Editing a nanobody against the chaperone SycN

The target is the type III secretion chaperone SycN from Bradyrhizobium.

Target sequence: MAQLSVMALRVIEAFAGNAGIVAQPAPDFSYGFEFAERGTLSIMAAEDGQRIIVCLSRRPRRSGIAVLKDLLDIAGYDPFSGSMVHAGLAIDGALALAIDMDEPRFDLQSLDEALSRLDELHRSLQ

Starting nanobody, numbered sequentially: EVQLVESGGGLVQPGGSLRLSCAASGFTLSSYGMSWVRQAPGKGLEWIGTIFINGNIYYNPSLKSLVTISRDNSKNTLYLQMNSLRAEDTATYYCAAFQQIFNFVDLSGGAYWGQGTTVTVSS

Folding the sequences together gives this model.
């Protein structure tokens, strides 16, 4: 994975500051945040070094294939965020939804909007 | 040519055990998130579990005590061990390979699927 730029790190640090926590990098250069209700937010640079991946993972309330089918129905172009939404399983077994965006568009407002949209999409899986 | 081929299915008595195999060719299995999925007659697909590139395994909670997923990288093969089989375990069992992005397996991306192997649990 490519490393996050200085500009992206400033955005992440501002986000962490608003939440009252210190941003901590993972060994793979991603940044993670745990929320009590919304789940785990992960932010990382895409391999091309030009995009930022914002991933929200949350434990499913439902089990079985029905929730996985609903998850996959969410995937694709999302006109509300203007981004492609990826759907999958996180390494801890949680459901994952991710938005990628061009790095020049990555700022505090776009991160907040991505988190809110991903949270909304996760709620639709209830 | 990329292929996943399941094998090891067949007729088994209740209480029996069975190990299914999924042999991959044309790609390196340990570079993908690998899943087992089954479909009982007249029902939808049921996810069994996923093994991640780093070897962590997550199971469908309702099946966790019944199955064990493993892989043998030297044979490029994924396994599903099933024990104490019951009639309700009768299904076609599929393996699938999904790209893994950082810490999640991207189920919405392209996937390689096997043709399935049928397990029938009957007296």
């Amino acid at each position: 994975m490519a490393q996050l730029s200085v500009m992206a790190l400033r955005v992440i640090e501002a986000f962490a500051g608003n939440a009252g926590i210190v941003a901590q990098p993972a060994p793979d250069f991603s940044y993670g945040f745990e929320f009590a209700e919304r789940g785990t937010l992960s932010i990382m640079a895409a391999e091309d070094g030009q995009r930022i991946i914002v991933c929200l993972s949350r434990r499913p309330r439902r089990s079985g294939i029905a929730v996985l089918k609903d998850l996959l129905d969410i995937a694709g172009y999302d006109p509300f965020s203007g981004s492609m939404v990826h759907a999958g399983l996180a390494i801890d077994g949680a459901l994952a939804l991710a938005i990628d965006m061009d790095e020049p568009r990555f700022d505090l407002q776009s991160l907040d909007e991505a988190l809110s949209r991903l949270d909304e999409l996760h709620r639709s899986l209830q | 040519e990329v292929q996943l081929v399941e094998s090891g299915g067949g007729l088994v008595q209740p209480g029996g055990s069975l190990r299914l195999s999924c042999a991959a060719s044309g790609f390196t299995l340990s570079s993908y998130g690998m899943s087992w999925v089954r479909q009982a007659p007249g029902k939808g697909l049921e996810w069994i579990g996923t093994i991640f590139i780093n070897g962590n395994i997550y199971y469908n909670p309702s099946l966790k005590s019944l199955v064990t997923i493993s892989r043998d990288n030297s044979k490029n093969t994924l396994y599903l061990q099933m024990n104490s089989l019951r009639a309700e375990d009768t299904a076609t069992y599929y393996c699938a390979a999904f790209q893994q992005i950082f810490n999640f397996v991207d189920l919405s991306g392209g996937a390689y699927w096997g043709q399935g192997t049928t397990v029938t649990v009957s007296s």

All structures and binding effects here are model predictions, and experiments might show otherwise.

The first mutant carries Phe104Met and Ser108Trp, both in the binder's CDR3 loop. Phe104 rests on target strand residues Cys55, Gly88, Ala90, Ala96 and Ala98, while Ser108 hydrogen-bonds to the backbone of target Ala87. Once these edits are in the sequence, predicted affinity is lower. The model cannot place this mutant reliably, so the lost aromatic ring and the added bulk at 108 both remain suspects. The starting design stays the incumbent, the best so far.

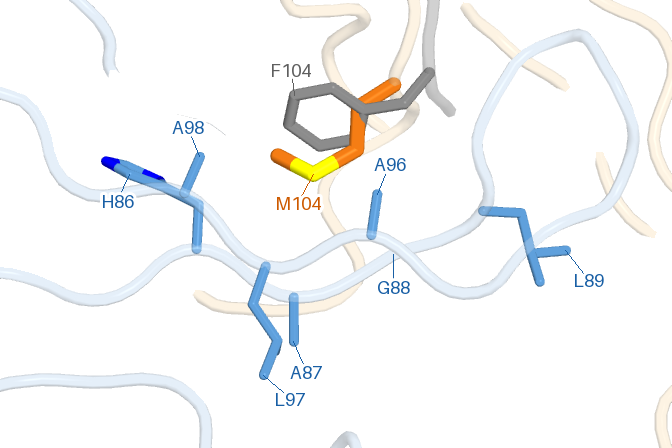
Phe104Met is shown with the old side chain gray, the new one orange, and target residues including Gly88, Ala96 and Ala98 blue. Throughout, dashed lines are the polar contacts of just the one model drawn; the text counts only contacts that most of the models share.

The next mutant pairs Asn56Ser, in CDR2, with Ser108Asp. Asn56 grazes target Ile91, and Ser108 lies against target Ala87. In predicted binding, the advantage goes to the incumbent. No dependable structure emerges, but aspartate cannot donate a hydrogen bond as serine does, and its charge may be unwelcome beside the target's backbone.

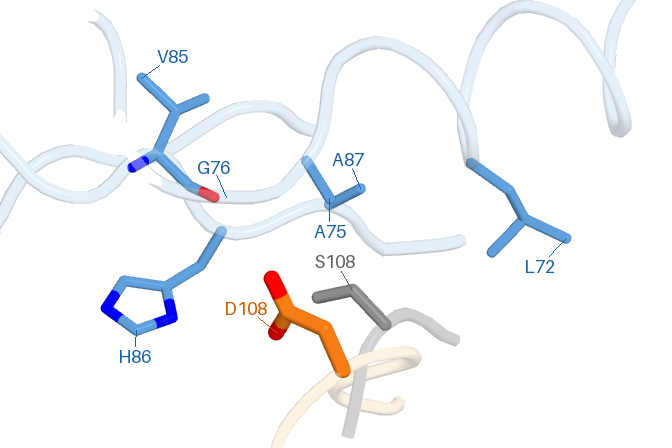
Ser108Asp is shown with target Val85, His86 and Ala87.

Val105Glu and Asp106Tyr alter the middle of CDR3, where Val105 pairs its backbone with target Leu89 and Asp106 hydrogen-bonds to target His86. There is reason to expect much weaker binding, and both edits are dropped. The bound arrangement is uncertain; a charge near the leucine, loss of the histidine bond, or both could be responsible.

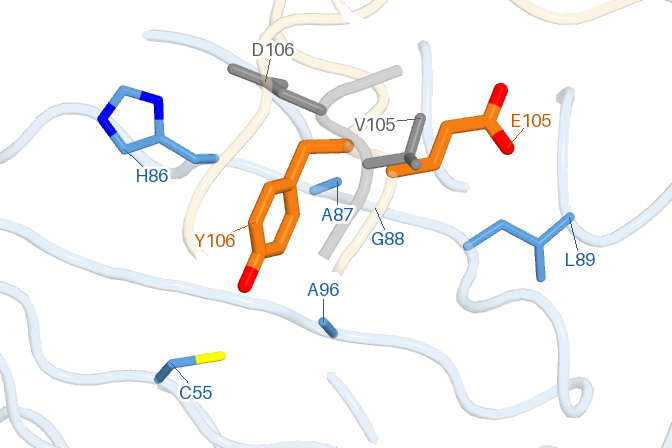
Val105Glu and Asp106Tyr are shown with target His86, Ala87, Gly88 and Leu89.

Phe102Met and Phe104Trp replace two CDR3 rings. Phe102 touches target Met1, Asp28 and Met44, and Phe104 covers the small residues around target Ala96. The mutant's predicted affinity is higher, so it becomes the incumbent. Met102 lies against target Ser42 and Met44, while Trp104 keeps the old ring's partners and adds target His86. Small target side chains plausibly leave room for the broader indole, though either edit could supply the gain.

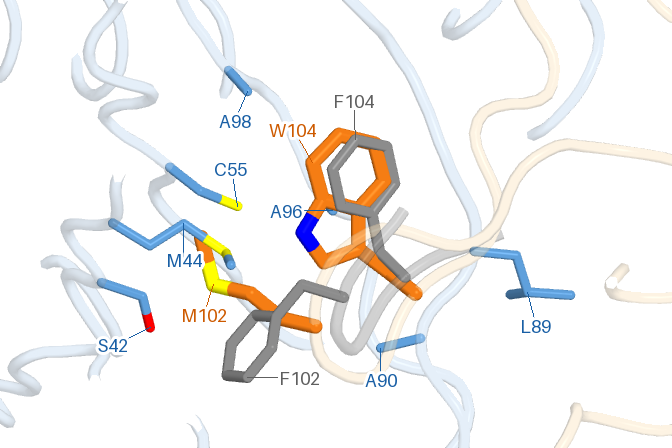
Phe102Met and Phe104Trp are shown with target Ser42, Met44, Cys55, Ala90 and Ala96.

Asn56Tyr and Met102Thr follow. Asn56 now rests on target Ile91, and Met102 on target Ser42 and Met44. Bearing these edits, the binder is predicted to bind about as strongly, and the incumbent stands. Tyr56 still meets target Ile91 and Thr102 retains target Met44, suggesting some latitude at both positions.

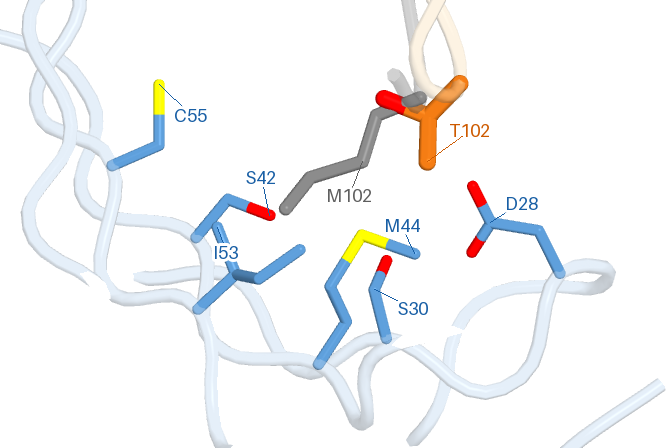
Met102Thr is shown with target Asp28, Ser42 and Met44.

Met102Gly removes the side chain that meets target Ser42 and Met44. With this edit in place, computed affinity is higher, and Gly102 is carried forward. Glycine only brushes target Asp28 and Met44, so the contacts do not explain the gain. Its backbone freedom may let the loop settle with less strain.

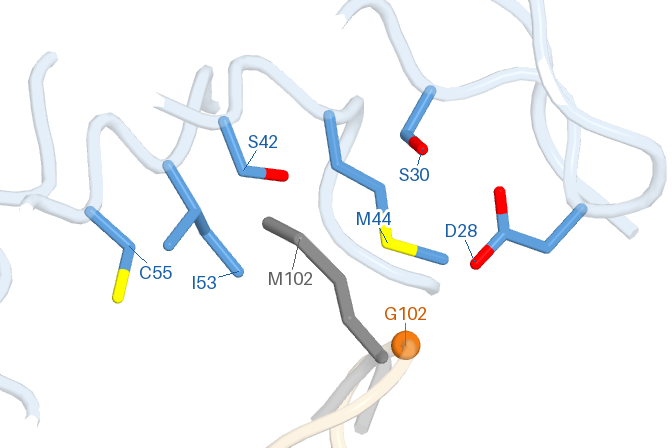
Met102Gly is shown with target Asp28, Ser42 and Met44.

Another mutant combines Phe52Met with Trp104Tyr. Phe52, in CDR2, lies across target Leu89, Ala90 and Ile91, while Trp104 covers target Cys55, His86 and the nearby alanines. The binding prediction favors the incumbent by a wide margin. The mutant has no trustworthy placement. It may miss the flat ring at 52, or tyrosine's hydroxyl may suit the largely nonpolar patch poorly.

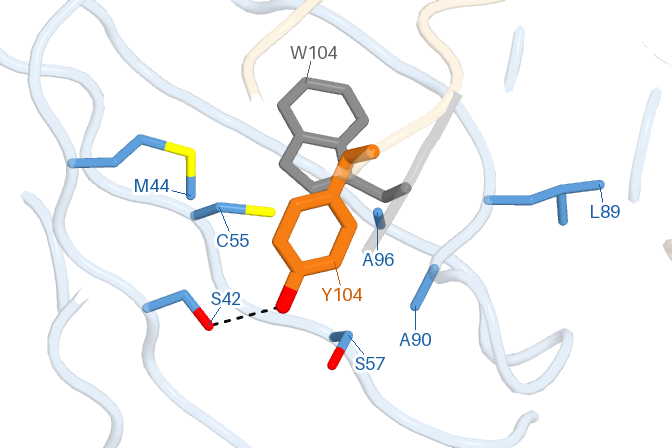
Trp104Tyr is shown with target Cys55, Ala90 and Ala96.

Gly109Ser adds a side chain at a CDR3 position with no lasting target contact. Binding is expected to be neither stronger nor weaker, so the incumbent stays. Ser109 just reaches target His86, probably too lightly to matter.

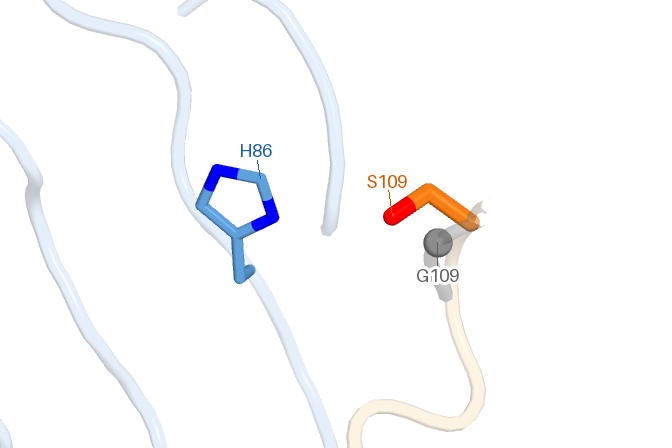
Gly109Ser is shown with target His86.

Gly102Val and Val105Thr come next. Gly102 skims target Asp28 and Met44, and Val105 shares a backbone hydrogen bond with target Leu89. Predicted affinity is far below the incumbent's, and neither edit is kept. Without a reliable structure the cause stays open: branched valine may restrict the loop at 102, or threonine may put an unwanted hydroxyl beside the leucine.

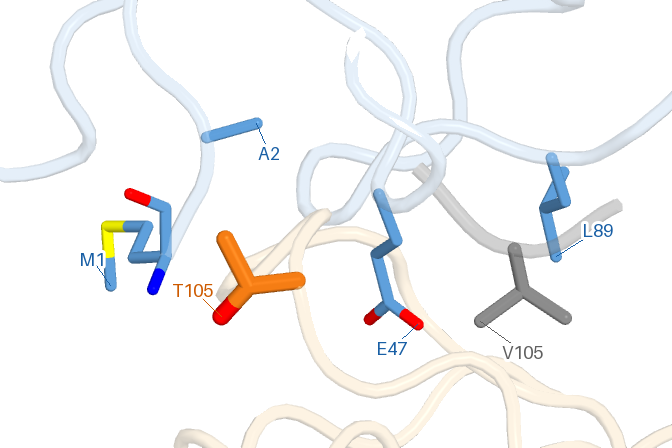
Val105Thr, overlaid on the earlier design's pose, is shown with target Met1, Ala2, Glu47 and Leu89.

Gln99Arg changes a CDR3 residue in glancing contact with target Glu47. Carrying this edit, the binder has about the same modelled affinity, and the incumbent remains. Although the charges are complementary, Arg99 also only grazes the glutamate, apparently forming no useful salt bridge.

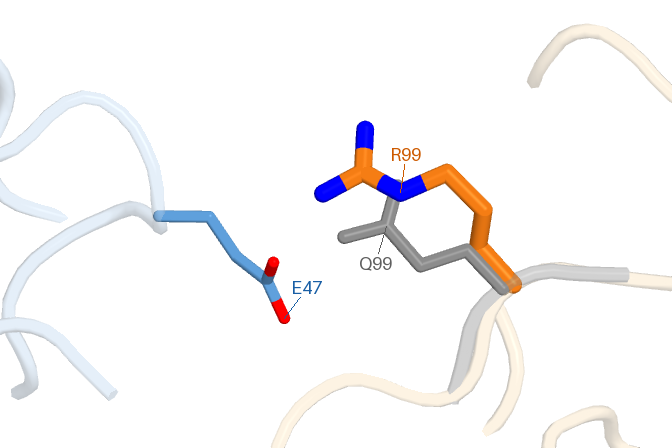
Gln99Arg is shown with target Glu47.

Tyr58Thr and Asn103Trp involve both loops. Tyr58, in CDR2, touches target Leu89 and Gly93, while Asn103, in CDR3, lies against target Ile91 and pairs with its backbone. Once both edits are made, predicted affinity is lower, and they are discarded. Trp103 preserves asparagine's contacts, and Thr58 trades target Leu89 for a hydrogen bond to the backbone of target Ile91. These contacts do not clearly explain the loss, though the bulk at 103 or the cost of burying threonine's hydroxyl might.

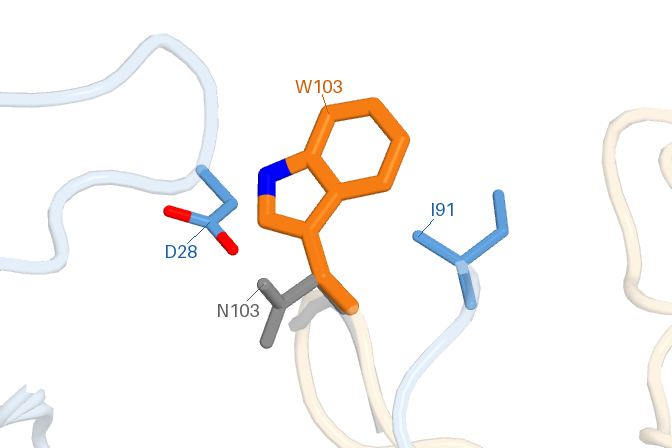
Asn103Trp is shown with target Asp28 and Ile91.

Tyr58Val is then combined with Gly109Ser. Tyr58 sits on target Leu89 and Gly93, and Gly109 has no steady partner. In predicted binding, the advantage goes to the mutant, which becomes the incumbent. Val58 keeps both of tyrosine's contacts, Ser109 brushes target His86, and binder Val105 regains packing against target Leu89. Because Gly109Ser alone made little difference, Tyr58Val probably drives the gain, perhaps because a compact nonpolar group fits this surface more easily.

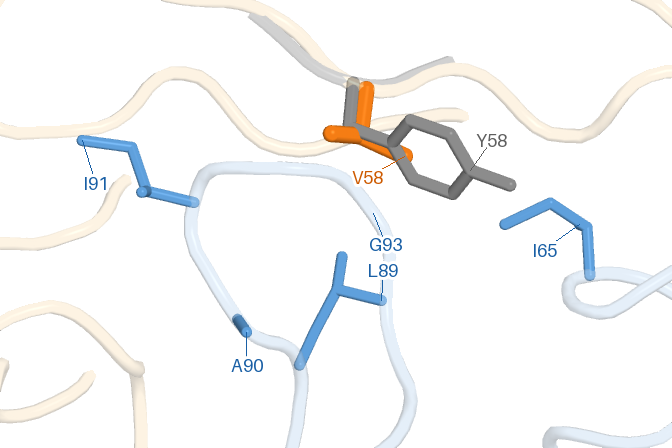
Tyr58Val is shown with target Leu89, Ile91 and Gly93.

Trp104Phe and Val105Gln change neighbors in CDR3. Trp104 covers target Cys55, Ala90, Ala96 and Ala98, and Val105 both touches and hydrogen-bonds to target Leu89. There is reason to expect far weaker binding, so the incumbent is retained. Phe104 still occupies the patch, though without target Ala90. Gln105 keeps the backbone bond, but neither it nor binder Val58 packs against target Leu89, which binder Leu107 now touches. The lost valine packing and the smaller ring may both contribute.

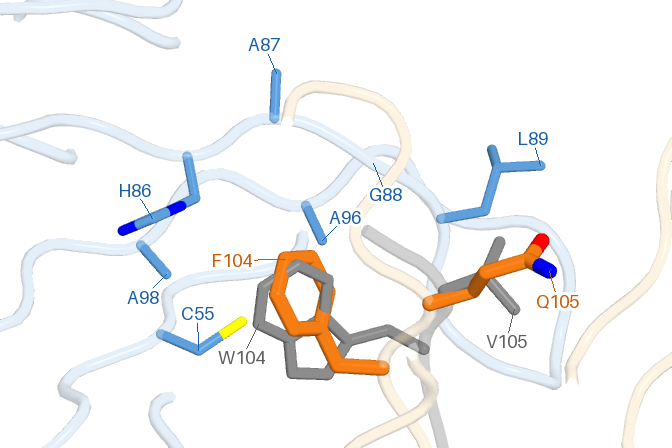
Trp104Phe and Val105Gln are shown with target Cys55, Leu89, Ala96 and Ala98.

Asn56Ser is next paired with Gln99Arg. Asn56 now touches target Ile91 and hydrogen-bonds to its backbone, while Gln99 skims target Glu47. Computed affinity is similar to the incumbent's, and neither edit is adopted. Ser56 keeps the contact but loses the bond, Arg99 stays peripheral, and binder Ser109 gains a hydrogen bond to target His86. These changes may be minor or may cancel.

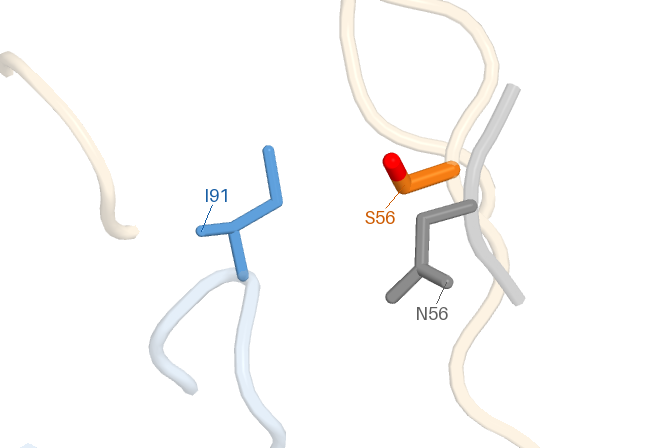
Asn56Ser is shown with target Ile91.

Phe98Tyr and Ser109Gly lie toward opposite ends of CDR3. Phe98 has no persistent target contact, and Ser109 lightly touches target His86. Bearing these edits, the binder is predicted to bind with essentially unchanged strength, leaving the incumbent in place. Neither new residue steadily engages the target, which probably explains the tolerance.

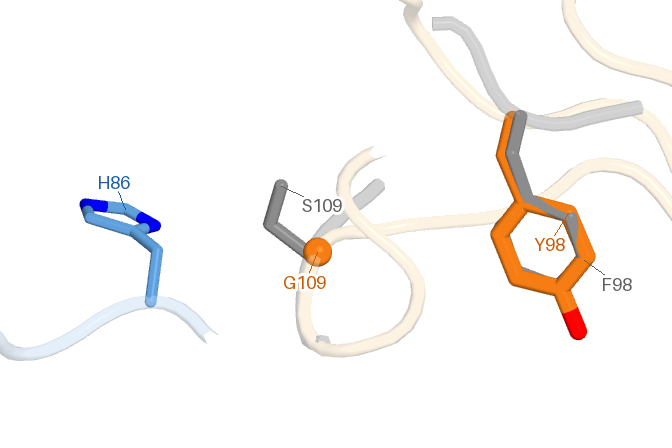
Phe98Tyr and Ser109Gly are shown with target His86.

The best design overall carries Tyr58Val, Phe102Gly, Phe104Trp and Gly109Ser. Its interface is modelled with confidence, and it is predicted to bind far better than the starting nanobody.

Final sequence: EVQLVESGGGLVQPGGSLRLSCAASGFTLSSYGMSWVRQAPGKGLEWIGTIFINGNIVYNPSLKSLVTISRDNSKNTLYLQMNSLRAEDTATYYCAAFQQIGNWVDLSSGAYWGQGTTVTVSS

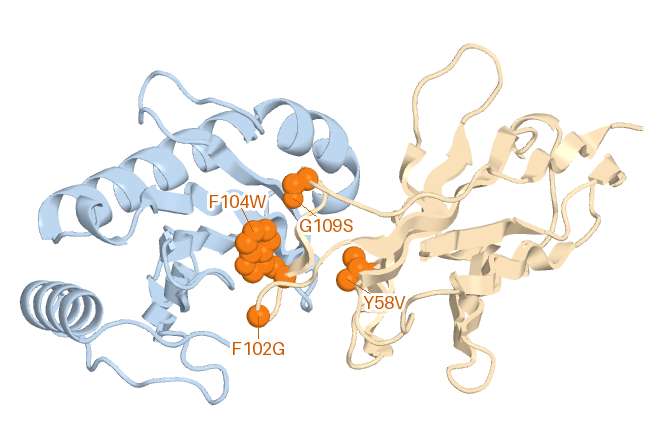
The final complex is shown with the target pale blue, the binder pale orange, and side chains that differ from the start as orange spheres.

The predictions favor a binder whose CDR3 runs along the target's strand, with the backbones of binder residues 103, 105, 107 and 108 hydrogen-bonding to target Ile91, Leu89 and Ala87. On the binder, they favor broad, aromatic Trp104 over the target's cysteine and alanine patch, flexible Gly102, and nonpolar Trp47, Phe52, Val58 and Val105 around target Leu89. Binder Asp106 and Ser108 supply polar contacts to target His86 and Ala87, while binder positions 56, 98, 99 and 109 appear tolerant of the edits tried.

The predictions discourage polar or charged replacements for binder Val105, smaller side chains at 104, bulk or charge at 108, tryptophan at 103, and loss of Phe52 or Asp106. Each of these cautions comes from paired edits, so the blame on any single position remains an inference.